# A minibinder against the bacterial UPF0102 protein A2373_00685

The surface covered by the binder lay mostly in the C-terminal half of the target, the bacterial UPF0102 protein A2373_00685. It took in the last β-strand, the short tail beyond it and a neighbouring helical face, with a mixture of hydrophobic and charged side chains.

Target sequence: MKTEKRKTGDRGEDIASSFLIKNKYKIIARNFNTRGGEIDIIAQCKTGKIKTLCFVEVKTRQNDDGSAERATGAGKLSRLFSAARAYCLDNNIDMENTPIQFEQVSVYLNEKTGQPECAHFVIPVD

The binder had 63 residues, arranged as a short strand followed by two helices.

Starting sequence: RFTKRFTLSSSSPGARRLARLFREVFRRYLRAEEEEDDEEEIEAIAEEFQELFEEFYREARRQ

Co-folded model of the target and the binder:
């Protein structure tokens, strides 16, 4: 049986995936794990005719109370970079010559209203 | 139904400056990994990127 915290995270990732698909992203993988790190969602987005590989971190909260989960991120971001590099090596992708973006989706569950909200942040790294 | 509250892009001057800084930090990270640099250096670069990301997130929420 999953804990309440783990169930909340699983719902958040499902909501984030649906949000990305609605915004025309193509989901390539979820929960990509390596020894050195993990990536919540790997997706492809299109800007004009350019297809960009997107490494997406998901942050889930119950309500939009203005608090940030920034403190959870220092070690996790290093792990995100490590996992992104591993994914590219596994798939023969040249990270320096491939359009790549790091993204965050903050999911607010808003269980009382039943209307989840997403905040989407994109940081292009050419 | 999902509500999209923020999409930060490179269109605003503040976002462009931060995006440029992120690109510089990310490229330093890739080179440190490629050259098999000290793990402390790699972690320090990742922490710098995280700090910029958190600053960017806060700035976005204010707008």
């Amino acid at each position: 049986m999953k804990t309440e915290k783990r169930k909340t995270g699983d719902r958040g990732e499902d909501i984030a995936s649906s949000f990305l698909i609605k915004n025309k992203y193509k989901i390539i993988a979820r929960n990509f794990n390596t020894r050195g790190g993990e990536i919540d969602i790997i997706a492809q987005c299109k800007t004009g005719k350019i297809k960009t590989l997107c490494f997406v971190e998901v942050k889930t909260r119950q309500n939009d109370d203005g608090s940030a989960e920034r403190a959870t991120g220092a070690g996790k971001l290093s792990r995100l970079f490590s996992a992104a590099r591993a994914y590219c090596l596994d798939n023969n992708i040249d990270m320096e010559n491939t359009p790549i973006q790091f993204e965050q989706v903050s999911v607010y569950l808003n269980e009382k209203t039943g209307q989840p909200e997403c905040a989407h942040f994109v940081i292009p790294v050419d | 139904r999902f509500t999209k509250r923020f999409t930060l892009s490179s269109s605003s001057p503040g976002a462009r400056r931060l995006a440029r800084l992120f690109r510089e930090v990310f490229r330093r990270y890739l080179r440190a990994e490629e050259e098999e640099d000290d793990e402390e250096e790699i972690e320090a670069i990742a922490e710098e990127f995280q700090e910029l990301f958190e600053e960017f997130y806060r700035e976005a929420r204010r707008q």

All structures and binding outcomes described here came from computer prediction, and none was measured. Each candidate introduced a few swaps into the incumbent, the best binder up to that point, and was compared with it. Because the swaps always came in groups, any explanation that singles one out is an inference.

## The two binder helices

The first candidate carried p.Phe26Met in helix 1 and p.Phe49Asn in helix 2, and it underperformed the starting design in silico. Neither binder could be placed reliably on the target, so contacts offered no explanation. Chemically, two aromatic rings had given way to a flexible chain and a small polar amide.

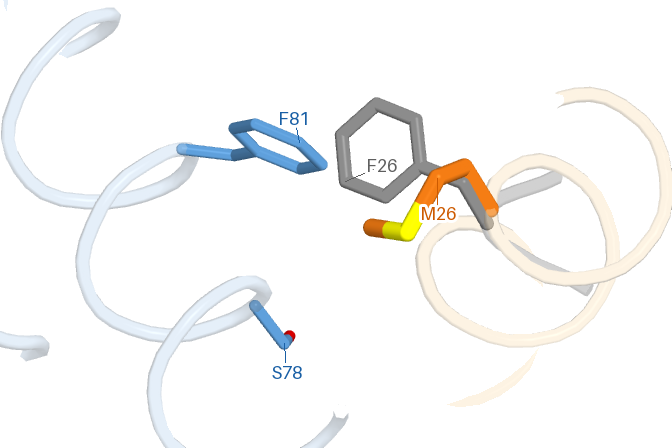
The p.Phe26Met swap near target Ser78 and Phe81, with the old binder laid onto the new pose, the old side chain gray, the new one orange and target residues blue. Only one of the repeated predictions is pictured each time, with dashes for its possible hydrogen bonds; only those that persist from model to model count as bonds in the text.

With p.Glu54Asp and p.Tyr57Trp, both in helix 2, predicted affinity was about the same. This model did settle on the target: binder Asp54 formed a salt bridge with target Arg61, while Trp57 lay against target Tyr108, Ala119 and Phe121 and hydrogen-bonded to the tyrosine. These plausible contacts brought no advantage, and the starting design remained the incumbent.

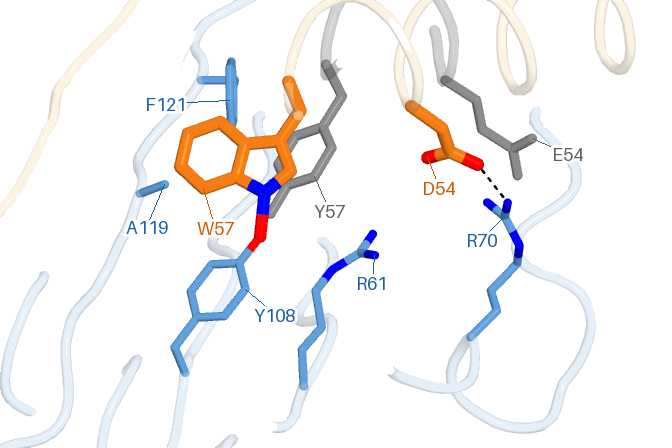
The p.Tyr57Trp and p.Glu54Asp swaps near target Arg61, Tyr108 and Phe121, with the old binder laid onto the new pose.

A candidate bearing p.Ala19Arg and p.Arg23Lys in helix 1 outperformed the incumbent in silico and replaced it. The previously unsettled binder now engaged the target's tail. Its Arg19 rested on target Pro124, and its Lys23 lay along target Val125 and Asp126, hydrogen-bonding to the latter's backbone. Long side chains with nonpolar stems and positive tips probably suited a hydrophobic tail ending in an acid.

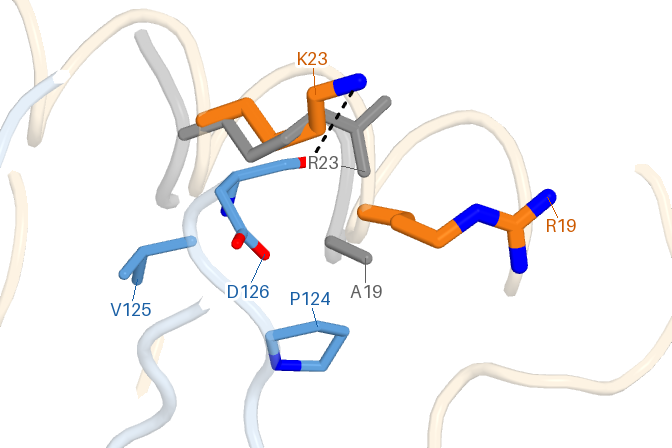
The p.Arg23Lys and p.Ala19Arg swaps beside target Pro124, Val125 and Asp126.

Predicted affinity was lower after p.Glu34Trp in helix 1 and p.Glu43Ile in helix 2. Binder Glu34 had sat near the like-charged target Glu96, and Glu43 had only grazed target Ala74, Gly75 and Ser78. Neither looked valuable, yet the candidate lost its defined placement, a result the old contacts did not explain.

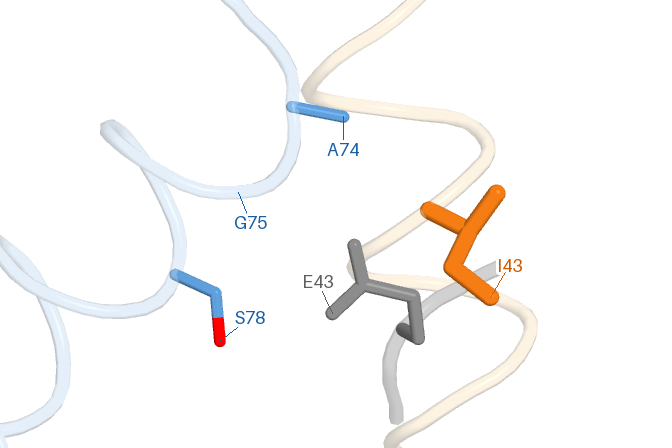
The p.Glu43Ile swap near target Ala74, Gly75 and Ser78, with the candidate laid onto the earlier pose.

The pairing of p.Phe22Val in helix 1 with p.Glu47Asp in helix 2 underperformed in silico. In the incumbent, Phe22 had leaned on target Ile123 and Glu47 on target Ala74, whereas the candidate had no dependable binding mode. Both replacements were shorter and less favorable to a helix, so either reach or helix stability may have suffered.

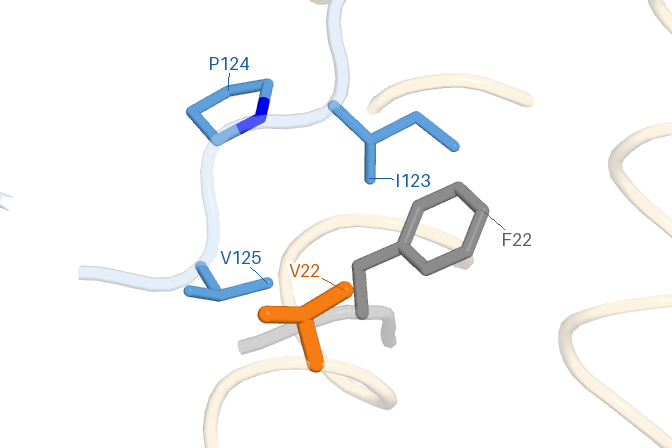
The p.Phe22Val swap near target Ile123, Pro124 and Val125, with the candidate laid onto the earlier pose.

## The binder strand, its flanking loops and the helices behind

The next candidate combined p.Thr3Asn and p.Phe6Tyr in the strand with p.Arg62Ala in helix 2, and its predicted affinity was far higher. Binder Asn3 kept the threonine's contact with target Phe19 and added a hydrogen bond to the backbone of target Cys118. Binder Tyr6 gave up target Ala119 but stayed on Phe121, and its backbone now paired with target Val122 as well as His120. Binder Leu8 also reached target Pro124, while position 62 had no lasting contact before or after.

Fuller strand pairing was a likely explanation, though the new bond at position 6 involved the backbone and not the tyrosine hydroxyl. All three swaps were carried forward.

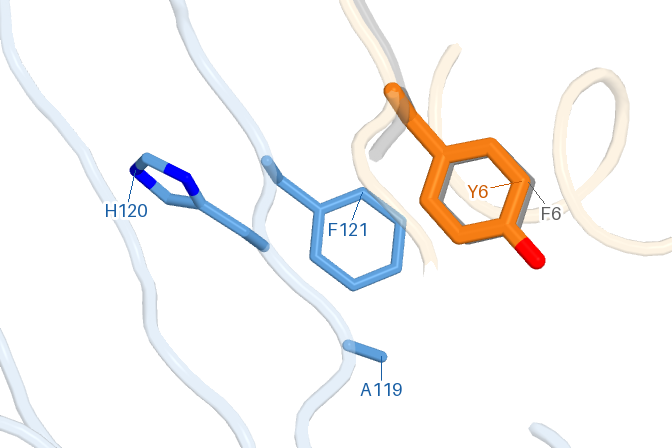
The p.Phe6Tyr swap alongside target Ala119, His120 and Phe121.

With p.Phe2Arg and p.Leu8Val in the loops flanking the strand, the binder underperformed by a wide margin in silico. Its Arg2 still lay on target Glu117 and gained a hydrogen bond to target Gln115, but the shorter Val8 hardly reached target Pro124. Binder Arg5 lost its hydrogen bond to target His120, and Thr7 left target Val122, suggesting a loosening along the strand.

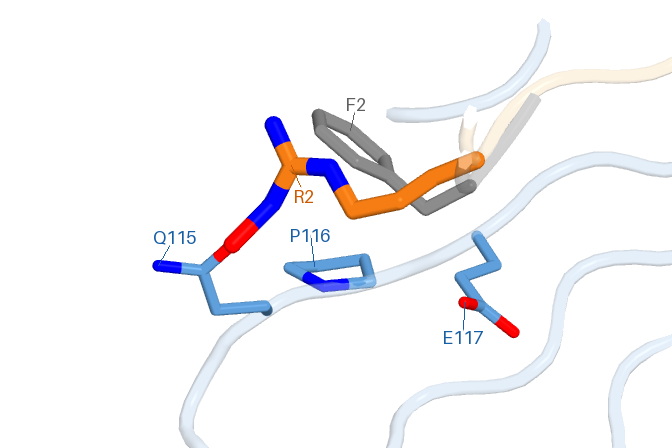
The p.Phe2Arg swap beside target Gln115, Pro116 and Glu117.

Combining p.Phe2His with the helix 1 swaps p.Phe26Ser and p.Glu33Tyr gave far lower predicted affinity. Binder Phe26 had nestled among target Phe81, Met95, Ile100, Phe102 and Val125, Glu33 had formed a salt bridge with target Arg85, and Phe2 had touched target Glu117. The candidate could not be positioned with confidence. A small polar serine seemed a poor match for so hydrophobic a patch, although the other swaps may have contributed.

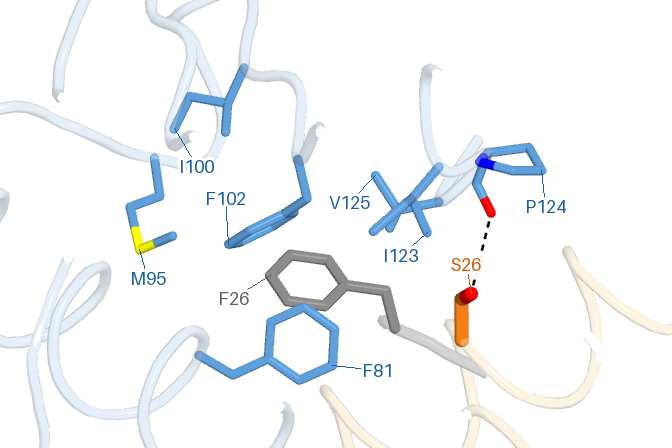
The p.Phe26Ser swap among target Phe81, Met95, Ile100, Phe102 and Val125.

The candidate with p.Phe2Pro and, in helix 2, p.Phe56Tyr underperformed in silico. Binder Tyr56 preserved the ring's contacts with target Phe121 and Ile123 and added a hydrogen bond to the backbone of target Val122. However, Pro2 only brushed target Glu117, binder Arg5 lost its bond to target His120, and Leu8 came off target Pro124. The losses around the strand may have outweighed the added bond.

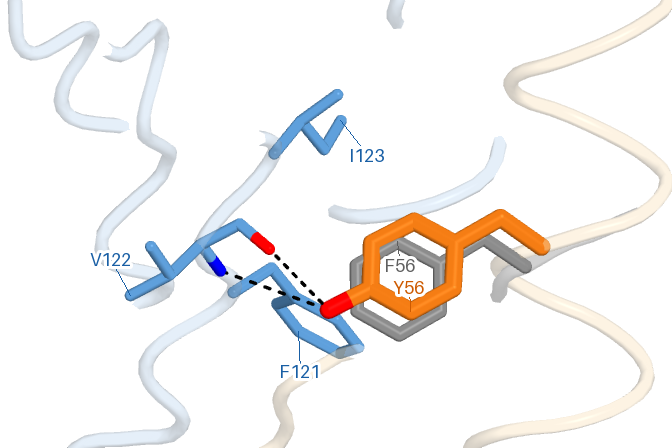
The p.Phe56Tyr swap next to target Phe121, Val122 and Ile123.

## The aromatic middle and its borders

Predicted affinity was higher with p.Leu21Gly in helix 1 and p.Tyr57Ala in helix 2, and this candidate became the incumbent. Position 21 made no persistent target contact with either residue. Binder Ala57 still met target Phe121, as the tyrosine had, and also touched target Glu69. Elsewhere, binder Ala46 gained target Leu77 and binder Phe53 gained target Glu69. Removing a bulky ring may have let helix 2 settle closer, though an indirect effect of the glycine could not be excluded.

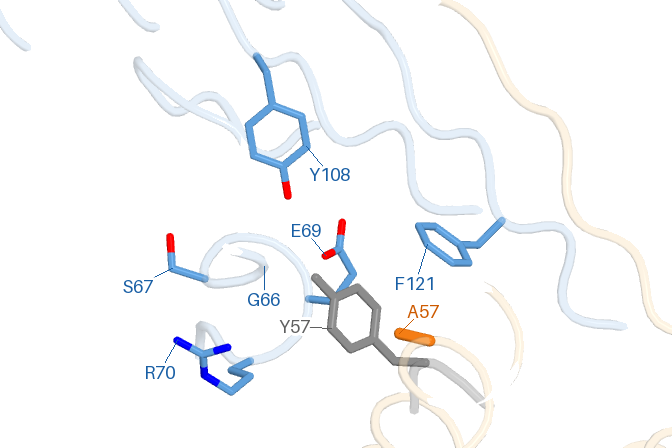
The p.Tyr57Ala swap near target Glu69, Arg70, Tyr108 and Phe121.

The swaps p.Tyr6Thr in the strand and p.Phe49Tyr in helix 2 left predicted affinity far lower. Binder Thr6 retained the backbone pairing and the contact with target Phe121. Binder Tyr49 stayed on target Leu77, Phe81 and Ile123 but lost Val125. Meanwhile, binder Lys23 gained a hydrogen bond to the backbone of target Asp126, and Arg5 lost its bond to target His120. A hydroxyl in nonpolar surroundings was one plausible cost.

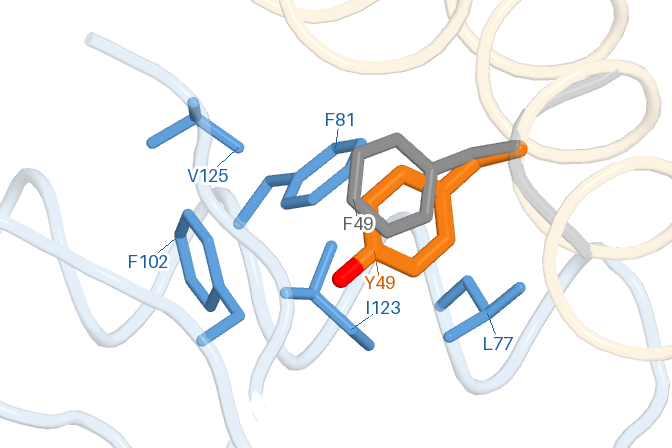
The p.Phe49Tyr swap among target Leu77, Phe81, Phe102, Ile123 and Val125.

A candidate with p.Lys4Pro in the strand, p.Tyr29Trp in helix 1 and p.Glu41Val in helix 2 roughly matched the incumbent in silico and was not kept. Binder Pro4, lacking an amide hydrogen, lost the backbone bond to target Cys118, but kept that to His120 and touched Ala119. Binder Trp29 traded a hydrogen bond to the backbone of target Phe81 for broader contact across target Phe81, Arg85 and Met95. Position 41 stayed out of contact, and binder Phe2 left target Gln115. Gains and losses apparently cancelled.

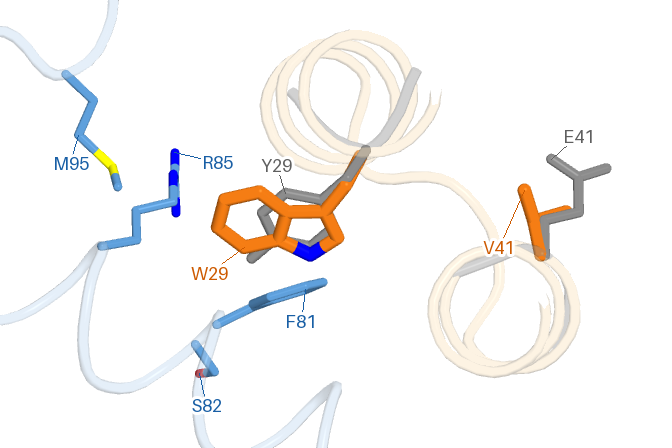
The p.Tyr29Trp and p.Glu41Val swaps, shown with target Phe81, Ser82, Arg85 and Met95.

Carrying p.Phe22Arg in helix 1 and p.Arg61Thr in helix 2, the next candidate underperformed heavily in silico. Binder Phe22 had covered target Ile123, while binder Arg61 had made salt bridges with target Asp64 and Glu69 and a hydrogen bond to target Tyr108. No reliable placement remained. Setting a charge against a hydrophobic residue and withdrawing one from an acidic patch could each have done harm.

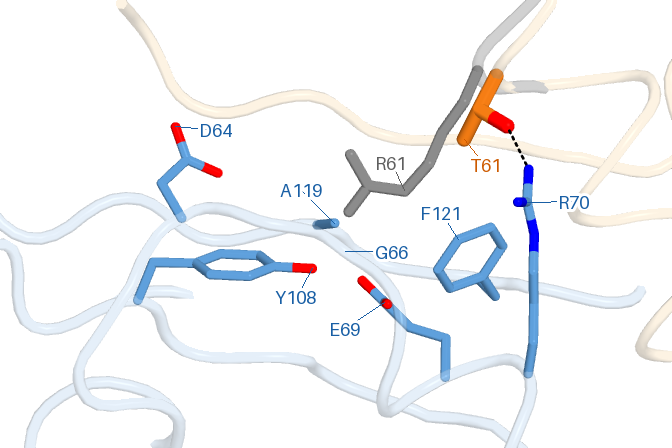
The p.Arg61Thr swap near target Asp64, Glu69 and Tyr108.

## The target's helical face and strand edge

Far lower predicted affinity followed p.Phe26Val and p.Glu33Gln in helix 1 together with p.Gln50Phe in helix 2. Binder Val26 touched target Phe81 and Val125 but no longer Phe102, and neutral Gln33 lost the salt bridge to target Arg85. Binder Phe50 added target Gly73 to the existing Leu77 contact, and Tyr29 gained a hydrogen bond to the backbone of target Ser78. These gains evidently did not compensate, and binder Phe2, Ala46 and Phe49 also lost target Gln115, Leu77 and Val125, respectively.

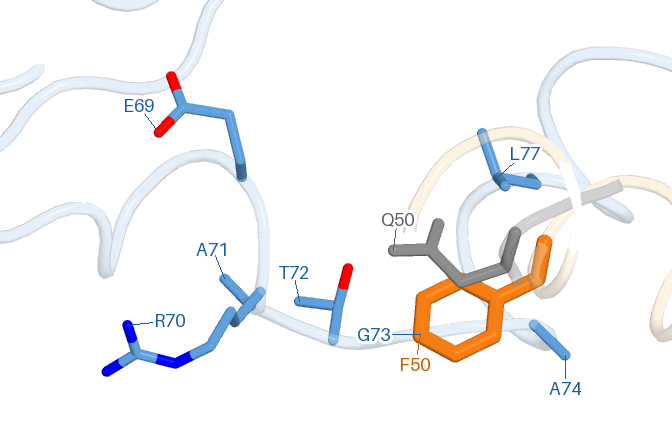
The p.Gln50Phe swap near target Thr72, Gly73, Ala74 and Leu77.

For p.Phe2Pro with p.Gln50Arg, predicted affinity was essentially unchanged, and the incumbent stayed. Binder Arg50 extended the glutamine's contact with target Leu77 to Thr72 and Gly73. Binder Pro2 surrendered the phenylalanine's contacts with target Gln115, Glu117 and the Cys118 backbone. Binder Glu47 also left target Ala74, and binder Arg61 lost its bond to target Tyr108. Either Phe2 mattered little here or the arginine made up for it.

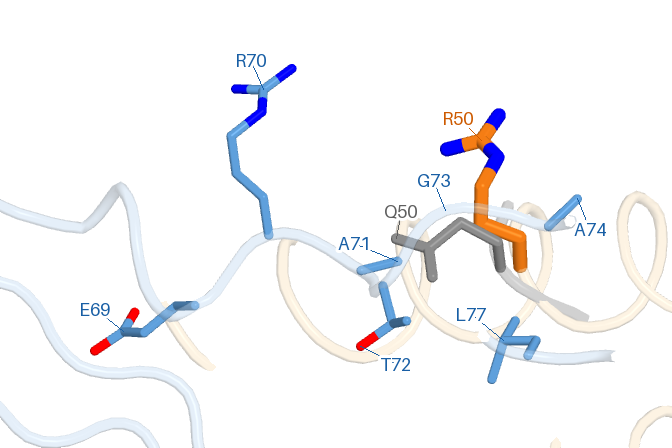
The p.Gln50Arg swap beside target Thr72, Gly73 and Leu77.

The loop swap p.Leu8Phe and the helix 2 swap p.Glu54Asn together underperformed in silico. Whereas Leu8 had rested on target Pro124, Phe8 took over the former role of binder Tyr6, pairing with target His120 and Val122 and lying on Phe121. Tyr6 now paired with target Cys118, and binder Asn3 lost target Phe19 to binder Arg5. The strand had apparently slipped by two residues. Binder Asn54 also lost the glutamate's contact with target Arg70.

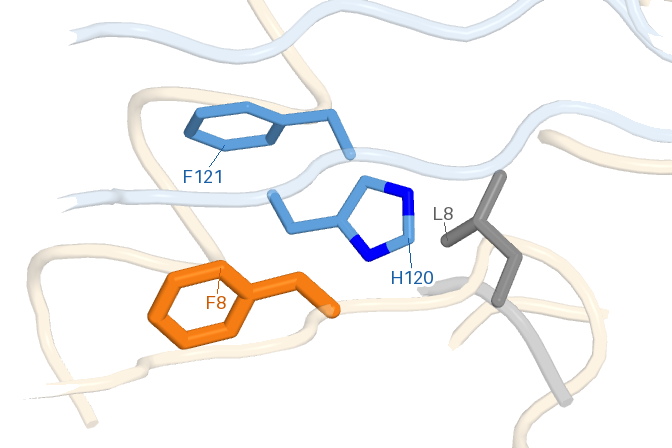
The p.Leu8Phe swap by target His120 and Phe121, with the old binder laid onto the new pose.

When p.Phe26Val was paired with p.Ala57Thr, predicted affinity was far lower. Binder Thr57 touched target Glu69 and Phe121 just as alanine had, but Val26 kept only target Phe81, losing Phe102 and Val125. Binder Phe2 and Lys23 left target Gln115 and Val125, respectively, and Arg5 lost its bond to target His120. An underfilled hydrophobic patch was the likeliest reading, consistent with the other swaps at position 26.

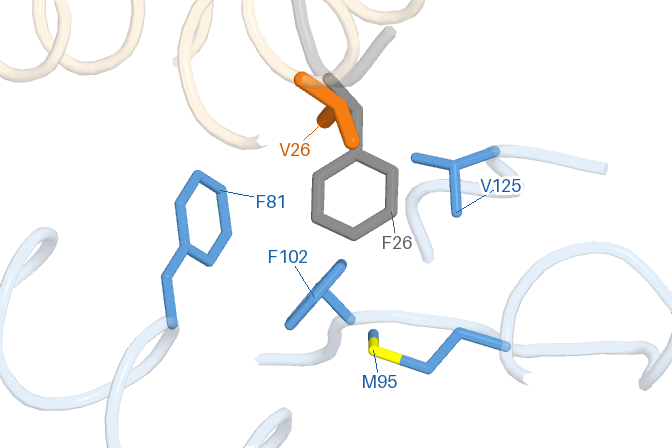
The p.Phe26Val swap among target Phe81, Met95, Phe102 and Val125.

A candidate with p.Lys23Ala in helix 1 and p.Phe49Ile in helix 2 underperformed markedly in silico. Binder Ala23 scarcely reached target Val125 and Asp126, where the lysine had lain. Binder Ile49 held target Phe81 but lost Leu77, Ile123 and Val125, suggesting that hydrophobicity without the ring's reach was insufficient. Binder Tyr6 gained target Ala119, but Arg5 lost its bond to target His120 and Ala46 left target Leu77.

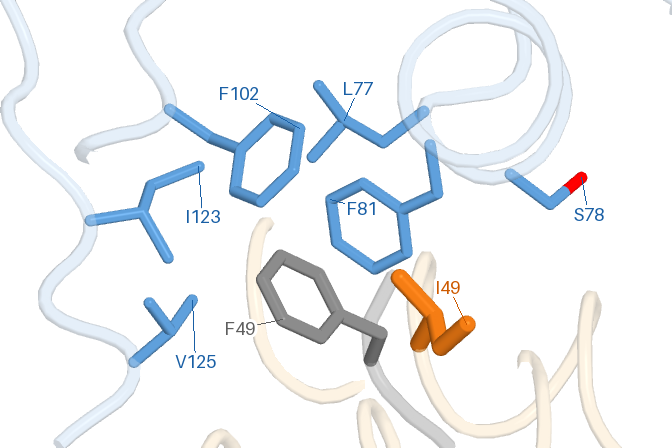
The p.Phe49Ile swap among target Leu77, Phe81, Ile123 and Val125.

## The whole interface

The best design overall carried p.Thr3Asn, p.Phe6Tyr, p.Ala19Arg, p.Leu21Gly, p.Arg23Lys, p.Tyr57Ala and p.Arg62Ala. Its predicted affinity was far higher than that of the starting design, and its interface was modelled with confidence.

Final sequence: RFNKRYTLSSSSPGARRLRRGFKEVFRRYLRAEEEEDDEEEIEAIAEEFQELFEEFAREARAQ

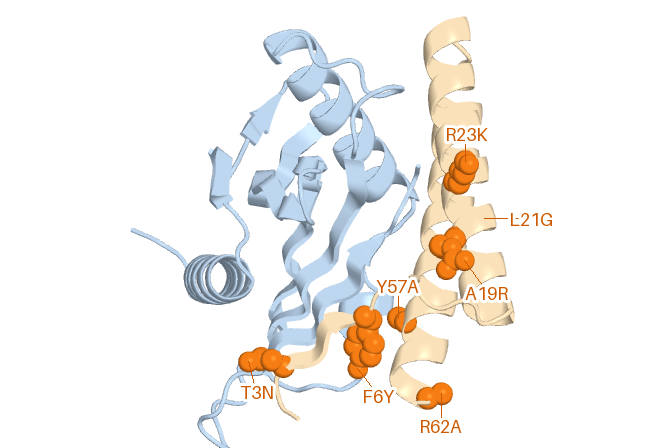
The whole final complex, with the target pale blue, the binder pale orange and side chains that differ from the start as orange spheres.

The predictions favored a binder strand paired with target Cys118, His120 and Val122, carrying Asn3, Arg5 and Tyr6 and followed by Leu8 on target Pro124. Beside it, they favored phenylalanines at binder positions 22, 26 and 49, which together covered target Leu77, Phe81, Phe102, Ile123 and Val125. Every candidate that replaced one of these underperformed in silico, although always alongside other swaps. Binder Phe53 and Phe56 extended this aromatic layer over target Phe121, next to a small Ala57.

Around the rim, the favored design placed long basic side chains at binder positions 19 and 23 against the target's tail, Glu33 opposite target Arg85, and Arg61 opposite target Asp64 and Glu69. The predictions argued against shrinking the central rings or making them polar, removing those complementary charges, and shifting the strand's register. Extra contacts at the edge did not rescue candidates that had given up central packing.